The starting design is a 63-residue minibinder that lays two helices across a largely helical face of its target, with an N-terminal loop running alongside. The target is a Rap1a immunity protein domain-containing protein from an unclassified Colwellia.

Target sequence: MKILIFLALLSTPFFSQAEAGGNELLERCQLAVDIFDGKELKEGSDWKAHSCVAYITGLTTMNSLYSSDEFKKKDNKYFCRPQGVTNSQAVRVVLKHLKNNPKDLHESRTFLAVLALREAFSCKV

Starting binder: VDFFDFDPNSPDDLEQARRNLRFFLRLARGVDNPEDRREVLAEGLFGRQDALELMARRRRRRR

Predicted complex (target, then binder):
Amino acid sequence: MKILIFLALLSTPFFSQAEAGGNELLERCQLAVDIFDGKELKEGSDWKAHSCVAYITGLTTMNSLYSSDEFKKKDNKYFCRPQGVTNSQAVRVVLKHLKNNPKDLHESRTFLAVLALREAFSCKV
Amino acid sequence: VDFFDFDPNSPDDLEQARRNLRFFLRLARGVDNPEDRREVLAEGLFGRQDALELMARRRRRRR
């Protein structure tokens, strides 16, 4: 986690948990799912919902691109999104995992989101 | 229907990325406050950065 060795790897490192942990991701993705379910949000909090969806969208985009560049093998992807899985469905999957695993919310949001998506959308060989 | 309910999938990974970029810009446009919009833009970039860092860890393990 400390940057001195891995500048790009959560380089704001151990000191910051600058990587948002699972707690912040849970809060924002709960707000997103509330919107998906037609609930009204508190004034001024809709950007948190949009932020959750944006984060998951960026994550899933790069998961796809990594495996297409150099290796056309599904074992290079962390997870394999099926046809018809929307960005809102991916958010619901991540939120459920966070709610079911409160003991892990101190871990990095990247690890938790990837684990959730891998469990739901495994890459079958 | 909710503008969040978007399926980016495509057999072509570059087209999938393009669809997600358009969707990402729509997410940002849906937020009127400029400070909040900047946060939404930053979060999308963080998602991409986090995935890149995960790949770097994989390569370092030589697996």

The binder's loop follows target residues 81 to 88, its first helix covers the stretch from target His50 to Leu65, and its second reaches from target Trp47 past Met62 to Tyr78. All structures and binding changes here are computational predictions, not experimental observations.

What does N20Q do? In the binder's first helix, Asn20 rests on target Thr57 and hydrogen-bonds to Thr61 and Asn87. Predicted binding is greatly reduced, and no reliable bound arrangement emerges. The extra methylene may push the amide out of register with its partners.

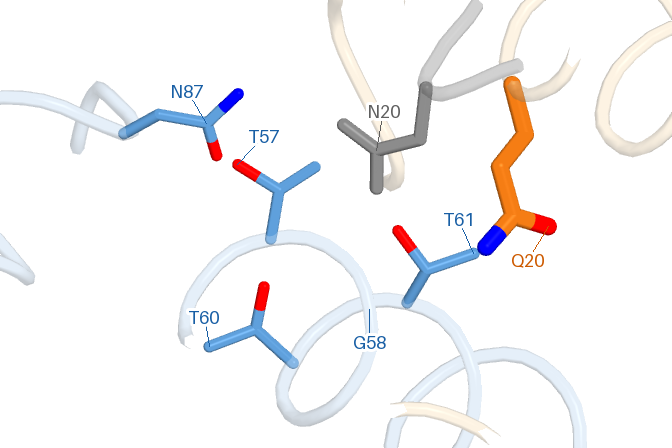
N20Q near target Thr57, Thr61 and Asn87, with the old side chain in gray, the new one in orange and target residues in blue. Only one of the repeated predictions is pictured each time, with dashes for its possible hydrogen bonds; a bond that most other predictions lack is treated as absent in the text.

How does the same substitution fare within N20Q+F24I+D36Q+L52F? Binder Phe24 touches target Ala54, Asp36 touches Trp47, and Leu52 touches Met62 and Tyr66. This variant ranks better and becomes the parent sequence, the base for further substitutions. Gln20 hydrogen-bonds to target Thr60 and Asn87, Ile24 meets Thr57, Gln36 keeps Trp47, and Phe52 keeps Met62. A smaller residue at 24 might make room for the glutamine one turn away, but the individual contributions cannot be separated.

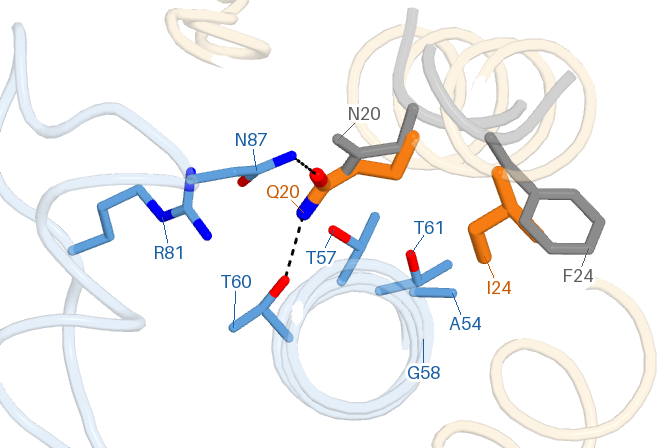
N20Q and F24I near target Ala54, Thr57, Thr60 and Asn87.

What about F6V+Q36F+D50E+L54H? Binder Phe6 pairs its backbone with target Asn87, Gln36 lies on Trp47, Asp50 hydrogen-bonds to Tyr55 and Thr110, and Leu54 sits among Tyr78, Thr110 and Val114. The variant ranks far worse and cannot be placed with confidence. Lengthening the acid and putting polar histidine in leucine's place are both plausible causes.

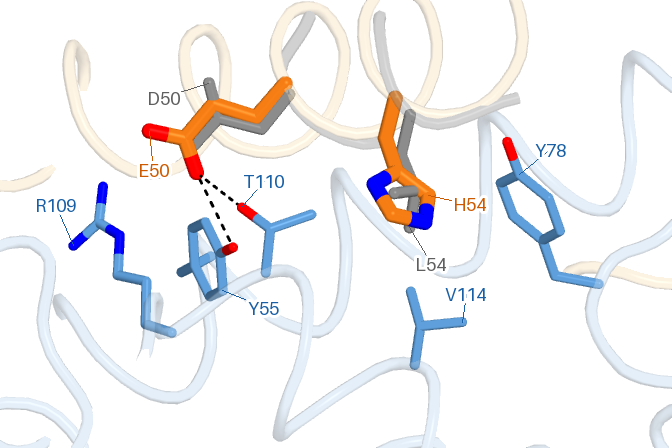
D50E and L54H near target Tyr55, Tyr78, Thr110 and Val114.

Does N9S matter? In the binder's loop, Asn9 hydrogen-bonds to the backbone of target Pro82. Predicted binding is essentially unchanged, and the parent sequence stays. Serine bonds to the backbone of target Gly84 instead, apparently an even trade.

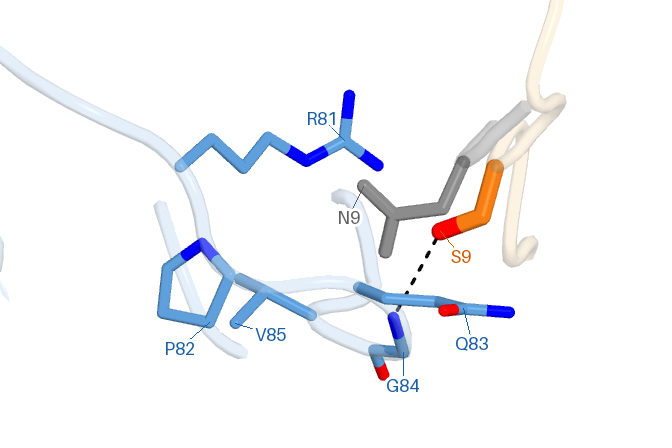
N9S beside target Pro82, Gln83 and Gly84.

What follows from Q16Y+F23Q+E43M+G47Q? Binder Gln16 hydrogen-bonds to target Ser64, Phe23 covers Val53, Thr57 and Asn87, Glu43 forms salt bridges with Arg28 and Arg109, and Gly47 skims Tyr55, Gly58 and Leu59. The modelled interface deteriorates sharply. Gln47 gains contacts around target Tyr55 and Gln23 bonds to Asn87, but Tyr16 only grazes the surface and Met43 cannot form salt bridges. The binder shifts, and its Phe4 leaves target Ile35 and Phe36. Lost charge pairing and added bulk at 47 may outweigh the new contacts.

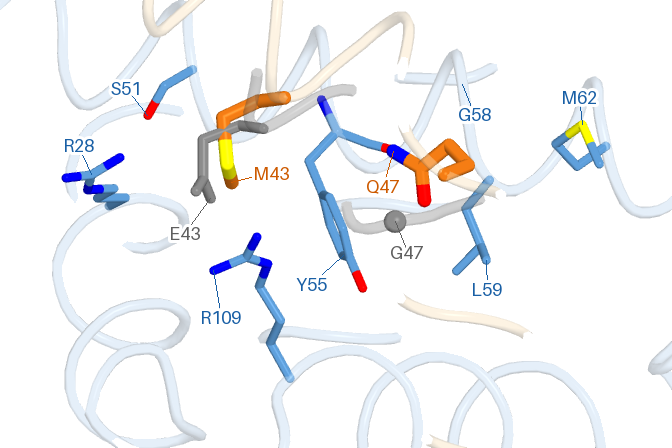
E43M and G47Q near target Arg28, Tyr55, Gly58 and Arg109.

How does I24V+L27F+A51I+F52R compare? Binder Ile24 touches target Thr57, Leu27 lies on Val53 and Ala54, and both Ala51 and Phe52 meet Met62. Predicted affinity decreases steeply, leaving no dependable complex to inspect. Crowding at 51 or a charge beside the target's methionine could be responsible.

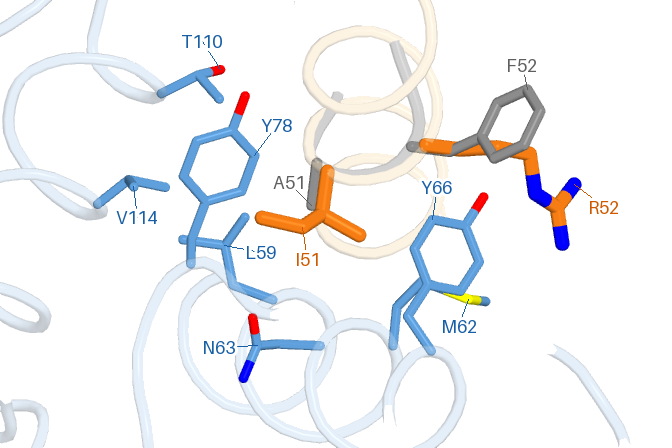
A51I and F52R near target Leu59, Met62 and Tyr66.

What happens with R58Q? Binder Arg58 leans on target Tyr78. This substitution is expected to hurt. Glutamine finds no lasting contact, perhaps because it lacks arginine's reach toward the ring, and the distant salt bridge from binder Glu43 to target Arg28 also disappears.

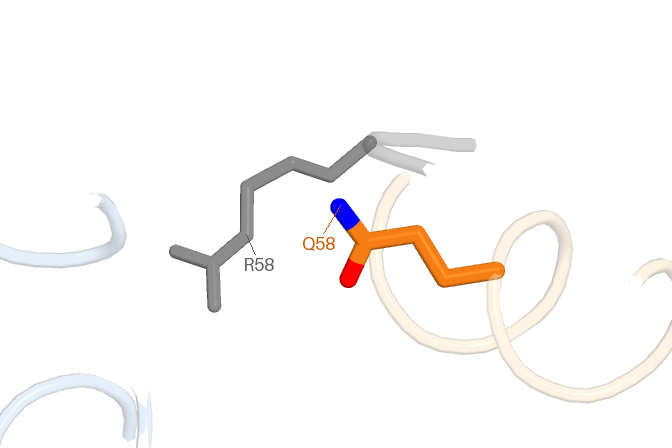
R58Q, with the old binder laid onto the new pose and no target residue near enough to draw.

Where does A17Y+V31Y+F46L+G47T land? Binder Ala17 meets target Leu65 and Val31 meets Trp47 and His50, while Phe46 and Gly47 only brush the area around Tyr55. It ranks far worse, with no convincing placement. Three of the substitutions add bulk, which may keep the helices from seating.

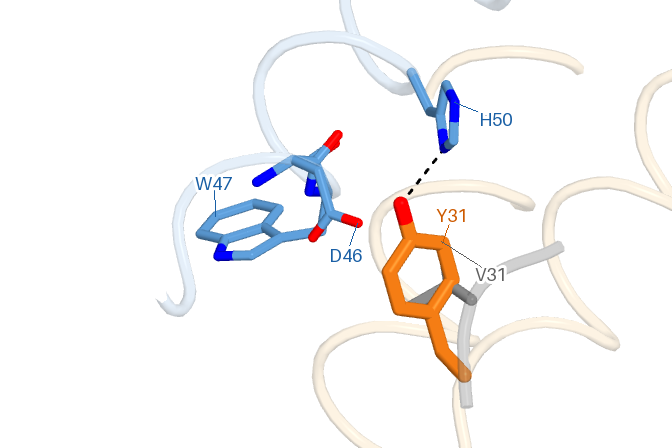
V31Y near target Asp46, Trp47 and His50.

What is the effect of F23S+D50W+F52Q+R58Q? Binder Phe23 lies over target Val53, Asp50 bonds to Tyr55 and Thr110, Phe52 touches Met62, and Arg58 touches Tyr78. Predicted binding is strongly reduced, and the bound geometry is uncertain. R58Q is unfavorable alone, and losing both phenylalanines and the aspartate probably compounds the damage.

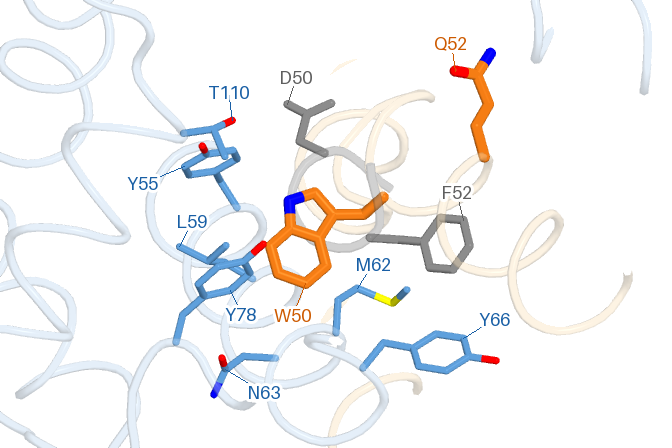
D50W and F52Q near target Tyr55, Met62 and Thr110.

How does the first helix take Q16R+F23I+I24M+L27V? Binder Gln16 bonds to target Ser64, and the other three residues cover the patch around Val53, Ala54 and Thr57. The modelled interface deteriorates badly, with no trustworthy fit. Beta-branched isoleucine and valine may suit the helix less well and fill the patch poorly, despite being hydrophobic.

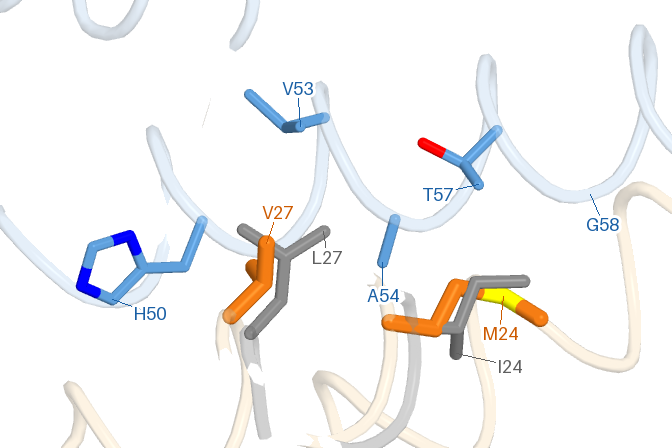
L27V and I24M near target His50, Val53, Ala54 and Thr57.

What does M55V bring? Binder Met55 spans target Met62, Asn63, Tyr66 and Tyr78. Predicted affinity decreases. Valine keeps only the tyrosines, suggesting that methionine's length matters here. Some contacts appear elsewhere, but binder Glu43 again loses target Arg28.

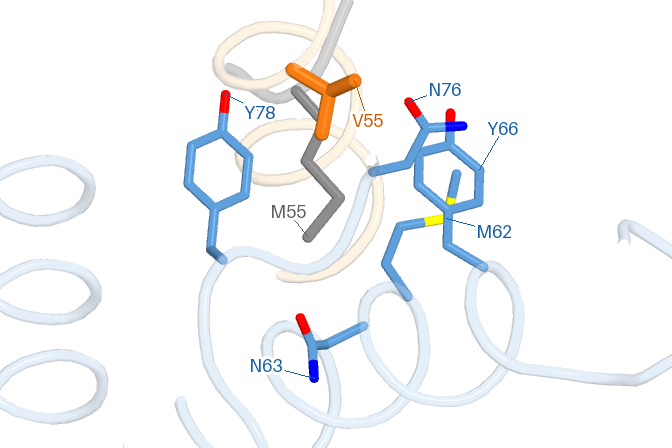
M55V among target Met62, Asn63, Tyr66 and Tyr78.

And F6N+L27W+V31A+R58I? Binder Phe6 pairs with the backbone of target Asn87, Leu27 covers Val53 and Ala54, Val31 meets Trp47 and His50, and Arg58 meets Tyr78. The variant ranks worse. Trp27 spreads onto target His50 and Thr57, and Ile58 keeps Tyr78, but Asn6 and Ala31 hardly reach the target. The large indole may also disturb its neighbors, since binder Gln20 loses target Thr60 and Phe23 loses Val53.

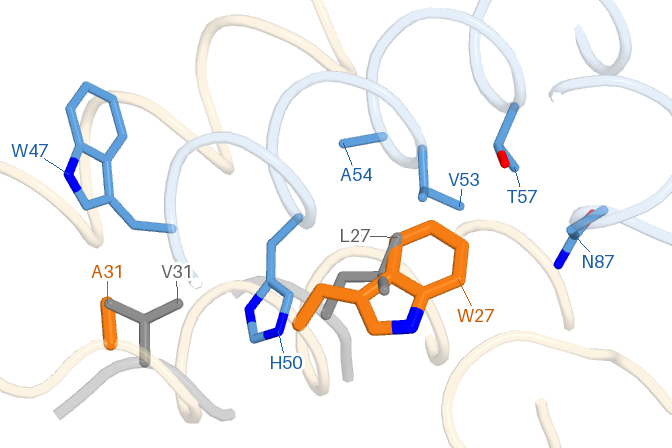
L27W and V31A near target Trp47, His50, Val53 and Thr57.

How does R48I fare? Binder Arg48 lies against target Gly58 and Met62. Predicted binding is improved, and this variant becomes the parent sequence. Isoleucine touches the same residues, so the contacts alone do not explain the gain. A nonpolar side chain plausibly costs less to bury on this uncharged patch.

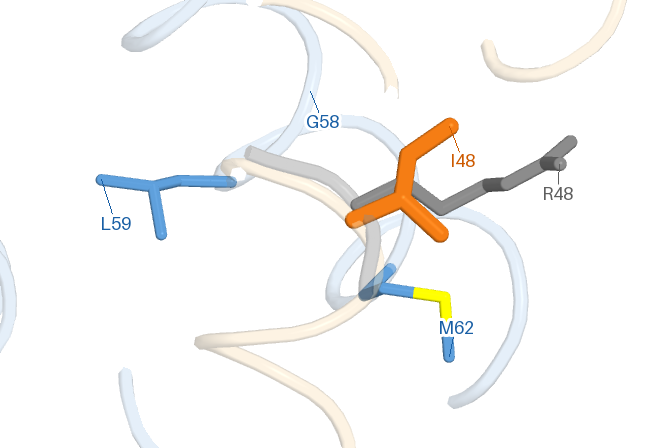
R48I near target Gly58, Leu59 and Met62.

Does Q16E make a difference? Binder Gln16 currently rests against target Ser64. Predicted binding is about the same, so the substitution is not kept. Glutamate adds a hydrogen bond to that serine, which may just offset the cost of shedding water.

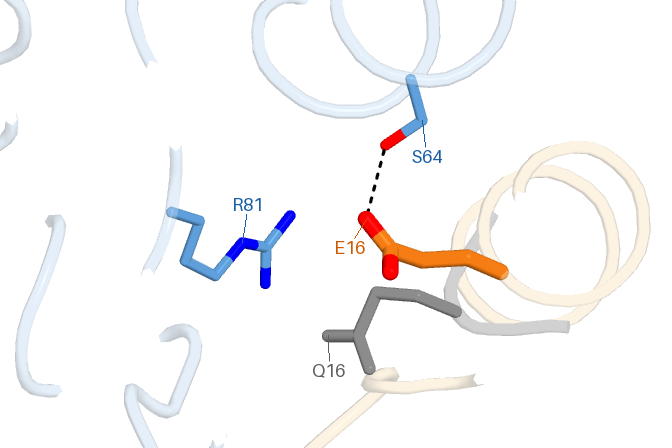
Q16E beside target Ser64 and Arg81.

What comes of F23Y? Binder Phe23 contacts target Val53, Thr57 and Asn87. The variant ranks about level with the parent sequence, which is retained. Tyrosine keeps Val53 and Asn87 on the target, suggesting that the ring does the work and the hydroxyl is tolerated.

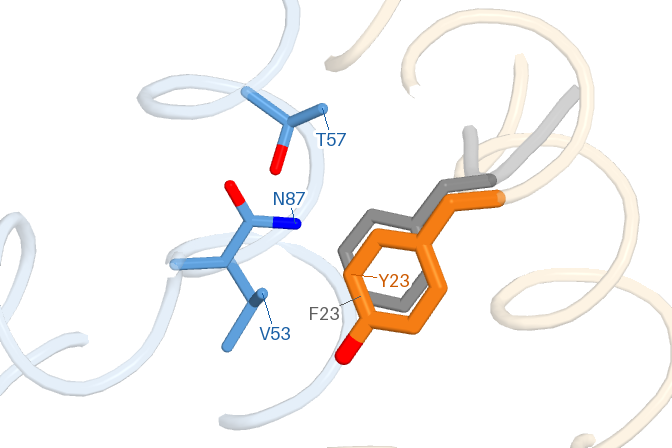
F23Y near target Val53, Thr57 and Asn87.

What does N9S+D13P+Q16E+F46D do? In the parent sequence, Asn9 has no stable partner, Asp13 touches target Ser67 and Ser68 and pairs with Arg81, Gln16 rests on Ser64, and Phe46 rests on Tyr55. The modelled interface improves, and all four substitutions are kept. Ser9 hydrogen-bonds to target Arg81 and Gly84, Pro13 retains the serines, and Glu16 takes over the Arg81 salt bridge. Asp46 stays on target Tyr55 and pairs with Arg109. Since N9S and Q16E were each neutral alone, the gain may come from proline steadying the start of the helix, from the new charge pair at 46, or from the combination.

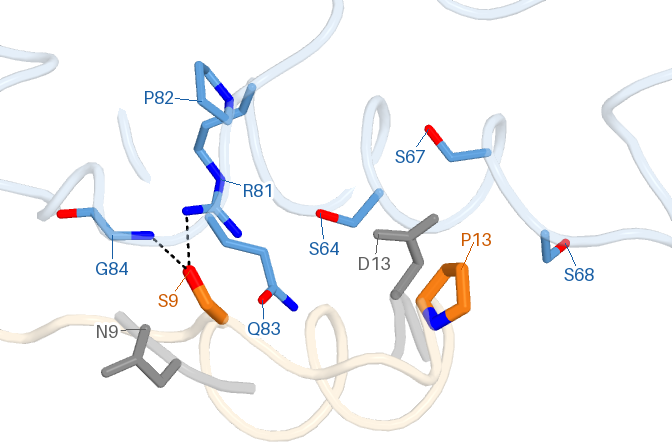
D13P and N9S near target Ser67, Ser68, Arg81 and Gly84.

That variant is the best overall. It carries N9S+D13P+Q16E+N20Q+F24I+D36Q+F46D+R48I+L52F and ranks far better than the starting design.

Final binder: VDFFDFDPSSPDPLEEARRQLRFILRLARGVDNPEQRREVLAEGLDGIQDAFELMARRRRRRR

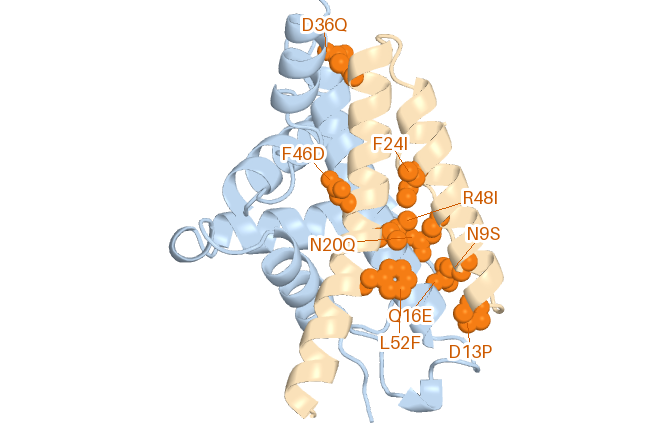
The final complex, with the target in pale blue, the binder in pale orange and side chains that differ from the start as orange spheres.

Against this target, the predictions favor a hydrophobic center with polar partners around it. On the binder's first helix, that means an aromatic ring at 23, with Ile24 and Leu27, over the target patch from Val53 to Thr57. On the second, it means nonpolar residues at 48, 51, 52 and 55 around target Met62. Single substitutions give the clearest support to isoleucine over arginine at 48, and to the long Met55 and Arg58 that reach target Tyr78.

Around that center, the favored design places acids at binder positions 43, 46 and 50 toward target Arg109, with Glu43 also reaching Arg28, and another at 16 toward Arg81. The binder's loop makes backbone bonds to target Asn87 and Ser88, and its Val31 meets Trp47 and His50. Glutamine at binder position 20 is favored only together with its accompanying substitutions. The predictions argue against shortening 55 or 58. More tentatively, because these changes came in groups, they also argue against removing the acids at 43 and 50, losing the ring at 23, placing polar residues at 52, or enlarging the small residues at 17, 47 and 51.